The target was the chemotaxis protein CheX from Helicobacter.

Target sequence: MNIFRNSFIDVVEKTICITPEESLLALKEGYISSIEILESGIVIYIVTNKDFLRLLSIKLLAEDNPDEETLEDLSKEFTNLITGRAKVLLQEKGRSFTISTPTFYHDKIMENYNNGVHFHIDDAHCSIFMRGA

Starting minibinder sequence: SKEEEIARLQKQVAELKAIIAFVEENGYYPGESEEPLDEEGVKVLLKQIRTYLMRLPIQLIKKILN

In silico complex, binder last:
């Protein structure tokens, strides 16, 4: 989980240009995408609310009113950025893993997860959950 | 080099954002017909530009971080 916390901070600082604050409150529903670590079968779920994805849309796309298709695409791309950065950070420690392409979920609520870390920037919230194989 | 590729991507991203701003203000693609599109035509044009723009900023962020 620490590697994903560090990846999140790196990515958010380079995309949104704000240092996120860690939160004790889990975001269990919203825009949910996942990536699987193929060697272990561990699945990383990333949950964002609309306010969080709007921050990405403003910075990456110059769009302050993204439609639902754009929000879904941003959720998947952000998940790919987080897991991809985590892969690079782990490679620097002499380890490696292979990641899947992202999967987006329409009607999911996060339950029965191994652990999670949660962040916010004002009302923009993001949670990262890890589910074991 | 990595630094040259980052600089090229930064320039391309900045150019696309400027094009978006121009279309939002003027209603047509810069350097083409100066006849403004209607509201729906502008929406379609901006969606096309933004779809392309999403891929470039993602590539840039990956290069900066990785």
């Amino acid at each position: 989980m620490n590697i994903f916390r560090n990846s999140f901070i790196d990515v958010v600082e380079k995309t949104i240009c704000i240092t996120p604050e860690e939160s004790l409150l889990a975001l269990k529903e919203g825009y949910i995408s996942s990536i699987e670590i193929l060697e272990s079968g561990i699945v990383i779920y990333i949950v964002t609310n609309k306010d969080f994805l709007r921050l990405l849309s403003i910075k990456l796309l110059a769009e302050d009113n993204p439609d639902e298709e754009t929000l879904e695409d941003l959720s998947k791309e952000f998940t790919n950025l987080i897991t991809g950065r985590a892969k690079v950070l782990l490679q620097e420690k002499g380890r490696s893993f292979t990641i899947s392409t992202p999967t987006f979920y329409h009607d999911k609520i996060m339950e029965n997860y191994n652990n999670g870390v949660h962040f916010h920037i004002d009302d923009a919230h993001c949670s990262i959950f890890m589910r074991g194989a | 080099s990595k630094e040259e590729e980052i600089a090229r991507l930064q320039k391309q991203v900045a150019e696309l954002k400027a094009i978006i701003a121009f279309v939002e203000e003027n209603g047509y693609y810069p350097g083409e017909s100066e006849e403004p599109l209607d509201e729906e035509g502008v929406k379609v044009l901006l969606k096309q530009i933004r779809t392309y723009l999403m891929r470039l900023p993602i590539q840039l962020i990956k290069k900066i971080l990785n």

Every structure and outcome described here was computed, and none was measured in an experiment.

The first mutant changed K to R at position 17, in the binder's first helix, where the lysine hydrogen-bonded to the backbone of target K59 and rested against target A62. It performed about the same as the starting design in silico and was not kept. Arginine made the same contacts, which suggested that either long, positively charged side chain could serve here.

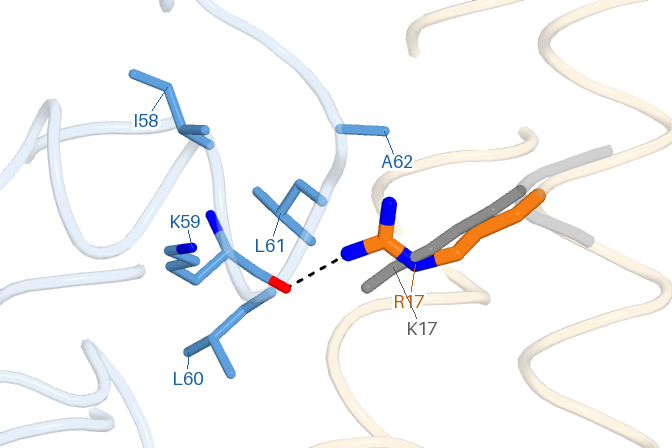
K to R at binder position 17, with the old side chain in gray, the new one in orange and target residues, including K59 and A62, in blue. Dashes in these pictures mark polar contacts in a single prediction; some don't hold up in repeat predictions, and the text doesn't count them.

In the binder's second helix, M to Q at position 54 replaced a methionine that lay against target L61, D73 and L74. The result was a large predicted loss, and the mutant could not be placed reliably on the target. Glutamine is about as long as methionine, so the likely problem was bringing a polar amide up against the target's leucines.

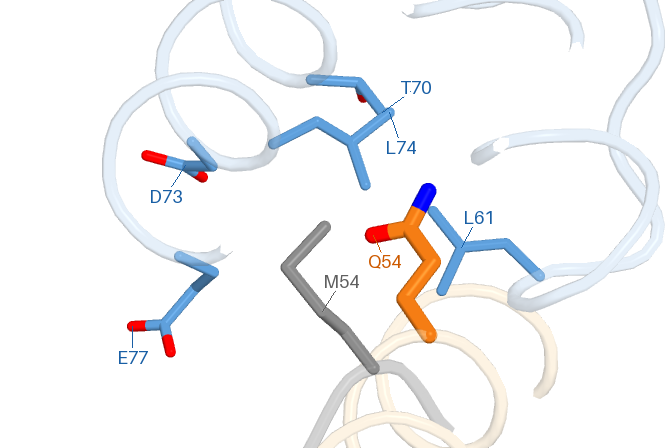
M to Q at binder position 54, with target L61, D73 and L74.

K to L at position 47 removed a binder lysine that formed salt bridges with target D67 and E69 and a hydrogen bond with target T70. This mutant underperformed the starting design by a wide margin in silico, with no dependable binding arrangement. Leucine offers neither a charge nor a side-chain hydrogen bond donor, so it probably left this acidic patch without a partner.

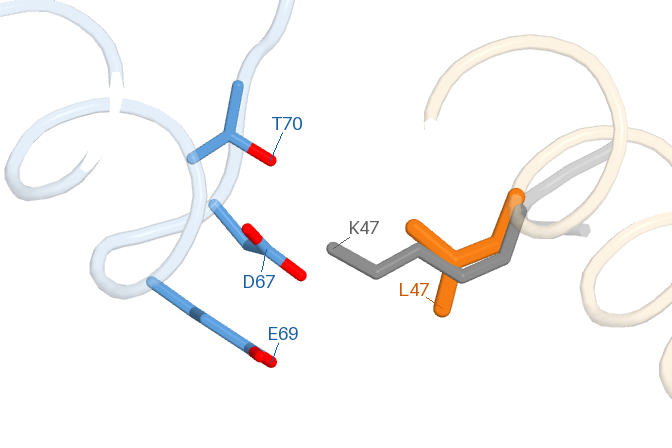
K to L at binder position 47, overlaid on the earlier design's pose beside target D67, E69 and T70.

Near the binder's C terminus, L to A at position 65 shortened a residue that touched target D10, V11, K14 and R85 and hydrogen-bonded to R85 through its own backbone. A predicted loss followed, and the binder's placement became uncertain. Alanine has the same backbone groups, so the missing side-chain bulk was the more plausible cause.

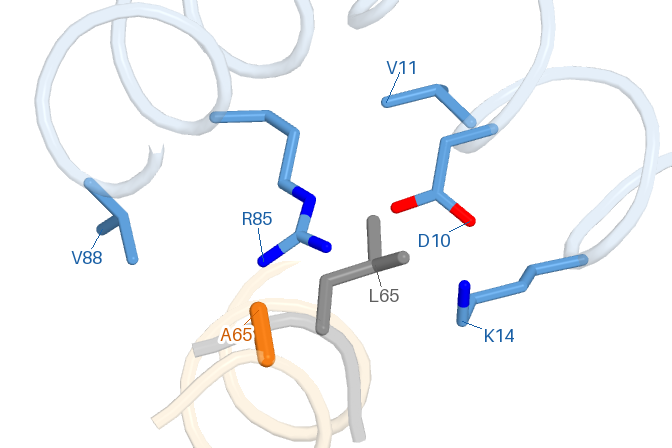
L to A at binder position 65, with target D10, V11, K14 and R85.

The next mutant carried R to Q at position 50. The binder's arginine hydrogen-bonded to the backbone of target L61 and A62, and lay along target E63, forming a salt bridge with it. The predicted loss was large, and no convincing complex emerged. Glutamine can donate hydrogen bonds, but it presumably lacked the reach and charge to engage both the backbone and the acid.

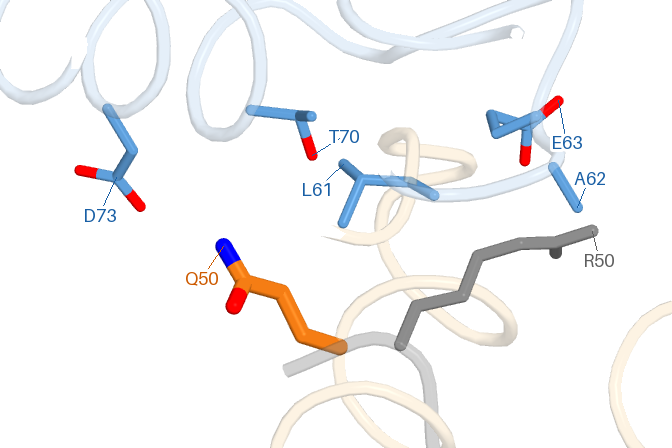
R to Q at binder position 50, superimposed on the earlier design's pose near target L61, A62 and E63.

I to E at position 64 put an acid in place of a binder isoleucine that leaned on target K14. The mutant outperformed the starting design in silico and became the best design so far. Glutamate still touched K14, but no salt bridge was modelled, so the contacts did not explain the gain. A polar residue may simply have suited this spot better than a hydrophobic one.

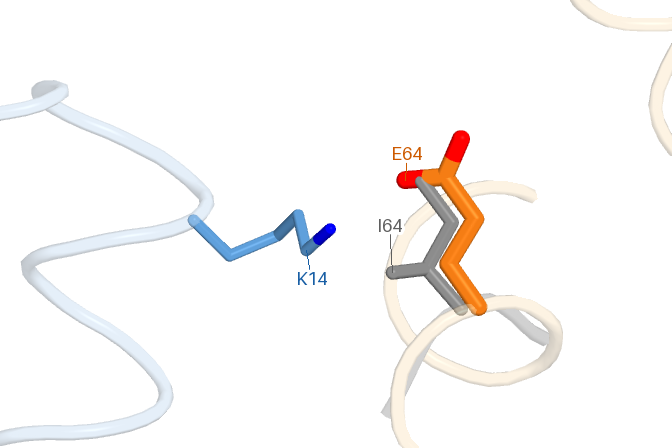
I to E at binder position 64, beside target K14.

With E64 carried forward, M to T at position 54 revisited the binder methionine that sat against target L61, D73 and L74. This gave a large predicted loss relative to the best design so far and left the complex poorly defined. Threonine is short, polar and branched close to the backbone, so it probably could not cover the leucines, and it is also less favorable in a helix.

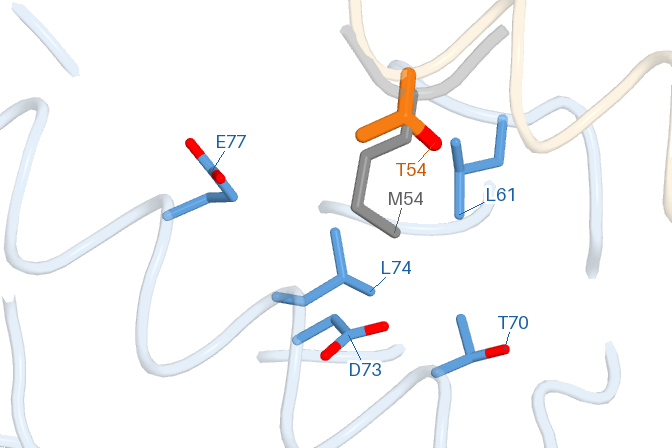
M to T at binder position 54, near target L61, D73 and L74.

L to F at position 65 placed an aromatic ring where the binder's leucine met target D10, V11, K14 and R85. It underperformed in silico. Phenylalanine retained those contacts and the backbone hydrogen bond to R85, and binder E64 gained a salt bridge with target K14. However, binder K62 lost contact with target L81, and binder N66 lost a hydrogen bond to target R85. The ring may have nudged the end of the helix; together with the alanine result, this pointed to a site sized for leucine.

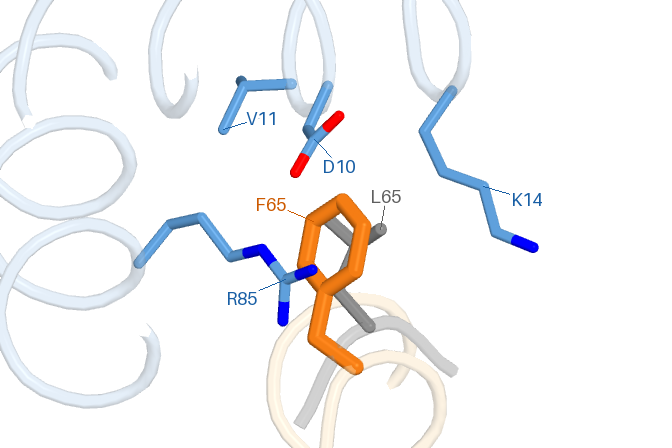
L to F at binder position 65, among target D10, V11, K14 and R85.

R to M at position 50 exchanged the binder arginine that engaged target E63 and the backbone of target L61 and A62 for a long, nonpolar residue. The mutant fell far below the best design so far in silico and had no trustworthy pose. Length and flexibility were apparently not enough without the charge and hydrogen bond donors.

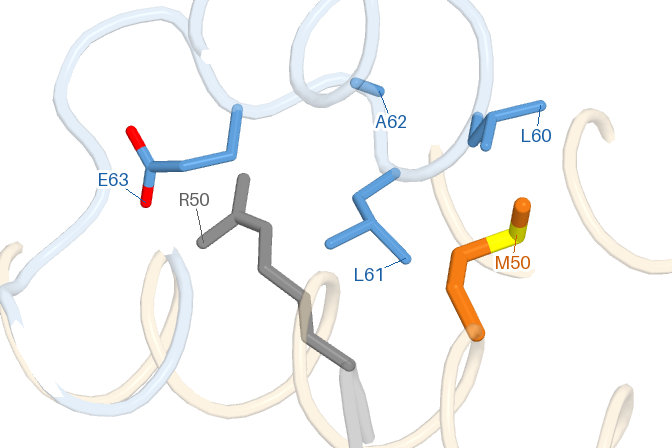
R to M at binder position 50, laid over the earlier design's pose with target L61, A62 and E63.

I to T at position 61 altered a binder isoleucine that had contacted target K14 and T15 in the starting design. There was a large predicted loss, and the mutant's position on the target was unresolved. Threonine keeps the branched shape but is smaller and carries a hydroxyl, which suggested that nonpolar bulk mattered here.

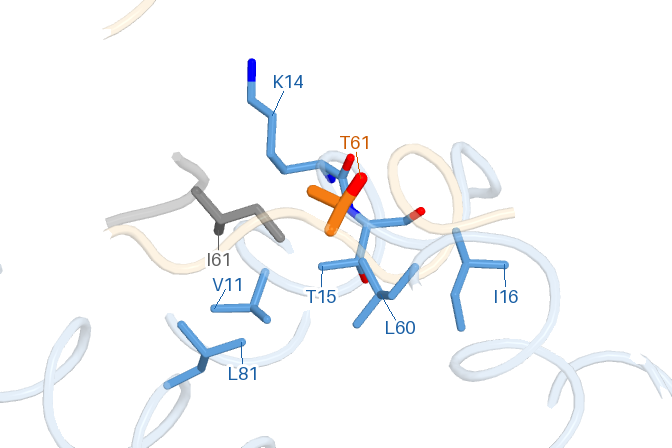
I to T at binder position 61, overlaid on the earlier design's pose among target K14, T15, L60 and L81.

Another mutant introduced L to F at position 53, where the binder's leucine rested on target L61. The prediction was essentially unchanged, and leucine stayed. Phenylalanine made no consistent contact with the target, so this particular contact with L61 seemed dispensable, at least with a large hydrophobic residue in place.

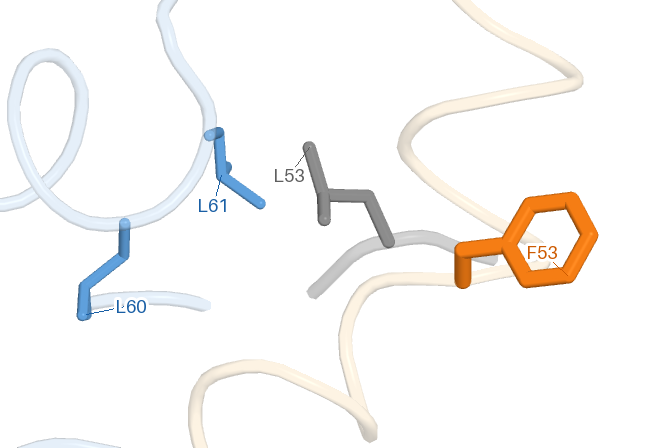
L to F at binder position 53, with target L60 and L61.

K to E at position 17 reversed the charge of the binder lysine that hydrogen-bonded to the backbone of target K59. The substitution brought a predicted loss, with no reliable model of the complex. Unlike lysine and arginine, glutamate cannot donate a hydrogen bond to a backbone carbonyl, which may explain why it was tolerated less well.

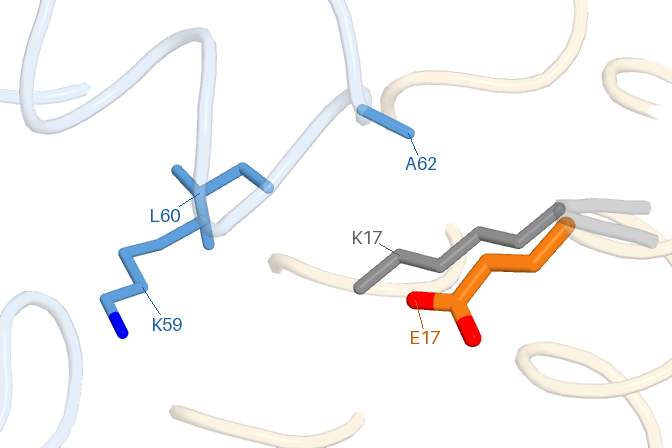
K to E at binder position 17, near target K59, L60 and A62.

E to S at position 64 swapped the binder glutamate lying against target K14 for a small, neutral residue. The mutant was about level with the best design so far in silico, and glutamate was retained. Serine also touched K14. Because it did as well without a charge, the earlier gain probably owed more to replacing isoleucine with something polar than to attracting the lysine.

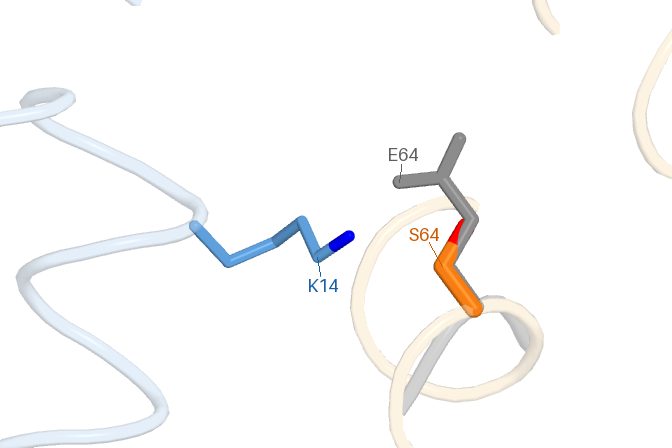
E to S at binder position 64, next to target K14.

L to V at position 53 shortened the binder side chain that contacted target L61. This mutant underperformed in silico and could not be positioned with confidence. Since phenylalanine had given up the same contact at no evident cost, losing it was an incomplete explanation. Valine's smaller size or weaker preference for helices may have unsettled the binder itself.

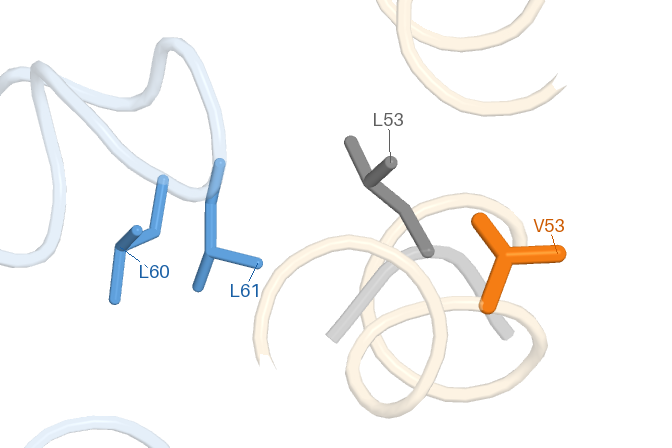
L to V at binder position 53, beside target L60 and L61.

R to K at position 50 kept the positive charge of the binder residue that paired with target E63 and hydrogen-bonded to the backbone of target L61 and A62. The outcome was a predicted loss, though a smaller one than with glutamine or methionine. Lysine preserved the contact and salt bridge with E63 but lost the backbone hydrogen bonds, while binder E64 gained a salt bridge with target K14. Charge seemed to do part of the work, with arginine's broad guanidinium group needed for the rest.

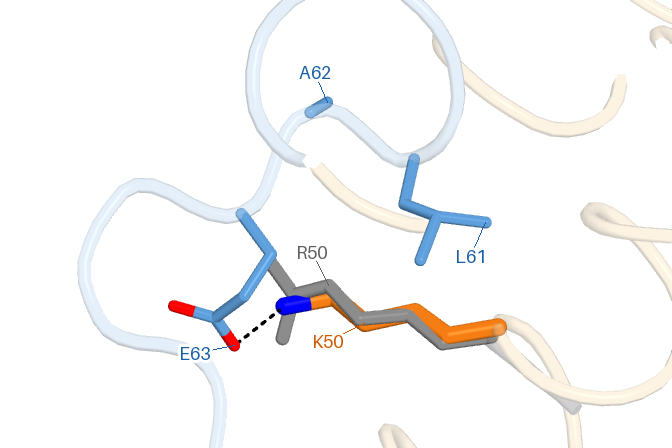
R to K at binder position 50, with target L61, A62 and E63.

M to A at position 54 trimmed the binder side chain that reached target L61, D73 and L74 to a methyl group. In silico, the mutant underperformed heavily, and no clear binding mode was found. Alanine added no polar group, so lost packing alone appeared costly. Taken with glutamine and threonine, it implied a need for both length and nonpolar character.

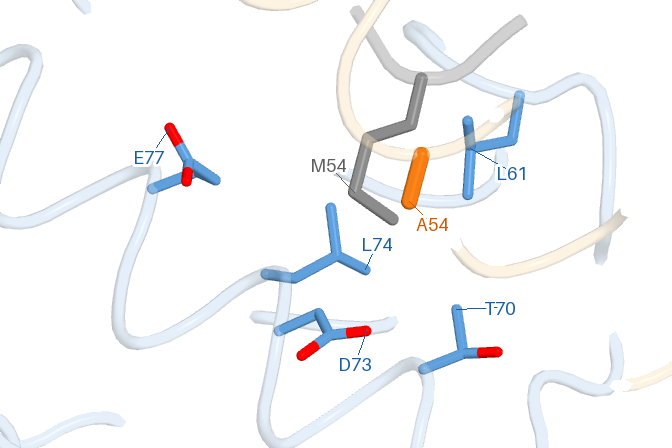
M to A at binder position 54, shown with target L61, D73 and L74.

K to Q at position 62 removed the charge from a binder residue that lay against target L81. It produced a predicted gain, and the mutant, carrying both Q62 and E64, became the best design so far. Glutamine touched the same leucine, so the contacts offered no clear reason. A neutral amide may have been easier to accommodate beside a hydrophobic side chain.

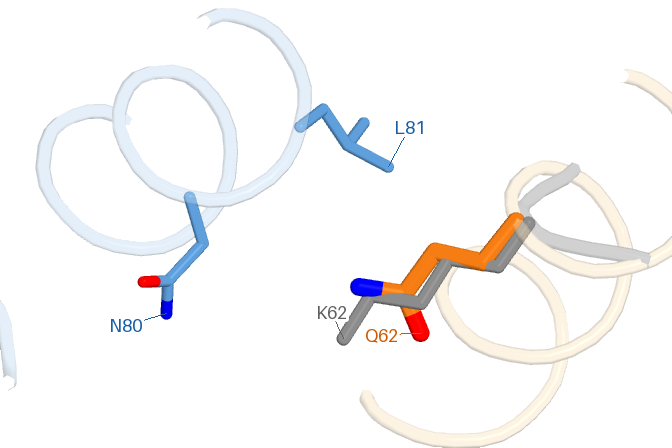
K to Q at binder position 62, near target N80 and L81.

On that background, P to A at position 57 replaced a proline within the binder's second helix that touched target L60. The predicted gain was large, and the substitution joined the best design so far. Alanine kept the contact with L60, which binder I61 now also reached, while binder L65 stopped packing against target R85 but retained its backbone hydrogen bond. Proline interrupts a helix's hydrogen bonding, so alanine probably allowed a more regular helix that settled better against the target.

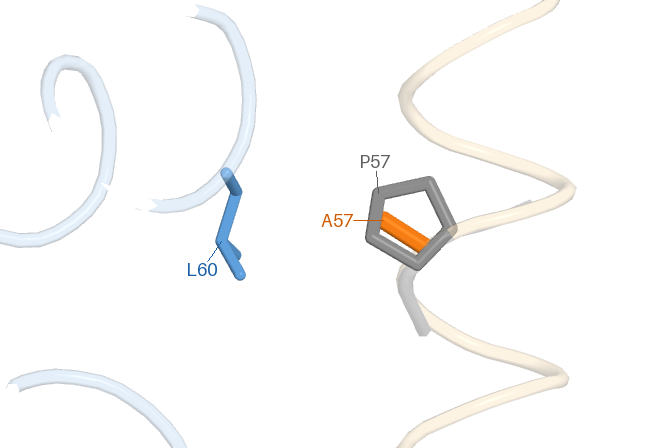
P to A at binder position 57, beside target L60.

I to W at position 61 enlarged a binder residue that by then contacted target T15, L60 and L81. Against the best design so far, this was a large predicted loss. Tryptophan kept those contacts and added target K59, so touching more of the target did not make a better design. The ring may have fitted awkwardly in a space that suited isoleucine.

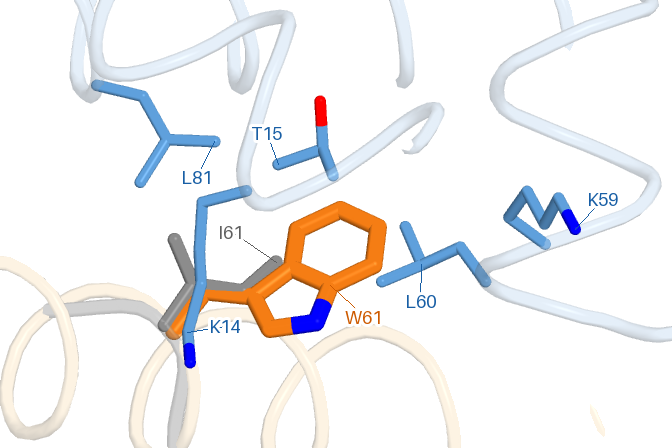
I to W at binder position 61, among target T15, K59, L60 and L81.

The best design overall combined I to E at position 64, K to Q at position 62 and P to A at position 57. It far outperformed the starting design in silico, and its interface was predicted with confidence.

Final sequence: SKEEEIARLQKQVAELKAIIAFVEENGYYPGESEEPLDEEGVKVLLKQIRTYLMRLAIQLIQKELN

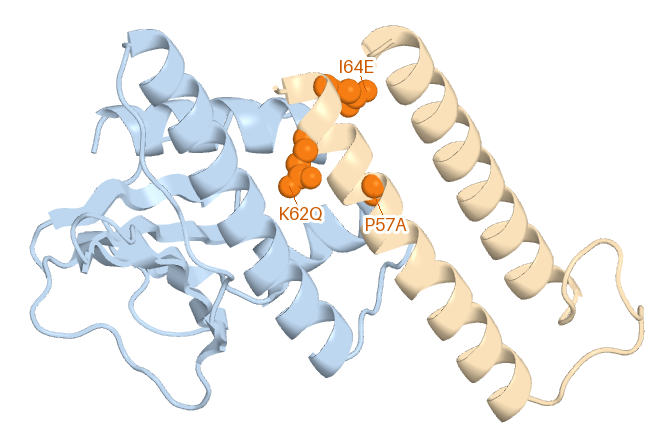
The whole final complex, with the target in pale blue, the binder in pale orange and the side chains that differ from the start as orange spheres.

The predictions favored a binder whose second helix combined positive charges with closely fitted hydrophobic residues. Binder K47 served the target's D67, E69 and T70, while binder R50 engaged target E63 and the neighboring backbone in a way lysine only partly reproduced. The hydrophobic positions called for a long, nonpolar methionine at 54 against target L61 and L74, isoleucine at 61 against target T15, L60 and L81, and leucine at 65 against target D10, V11 and K14. Binder I58, against target E77 and L81, and binder N66, against target R85 and V88, also lay in the interface but were never varied.

Around these positions, the predictions favored alanine over proline at binder position 57, neutral glutamine over lysine at 62, a polar residue at 64, lysine or arginine at 17, and leucine or phenylalanine at 53. They argued against removing the charge at 47 or 50, reversing it at 17, putting a short or polar residue at 54, using valine at 53, and making the side chain at 61 or 65 smaller or aromatic.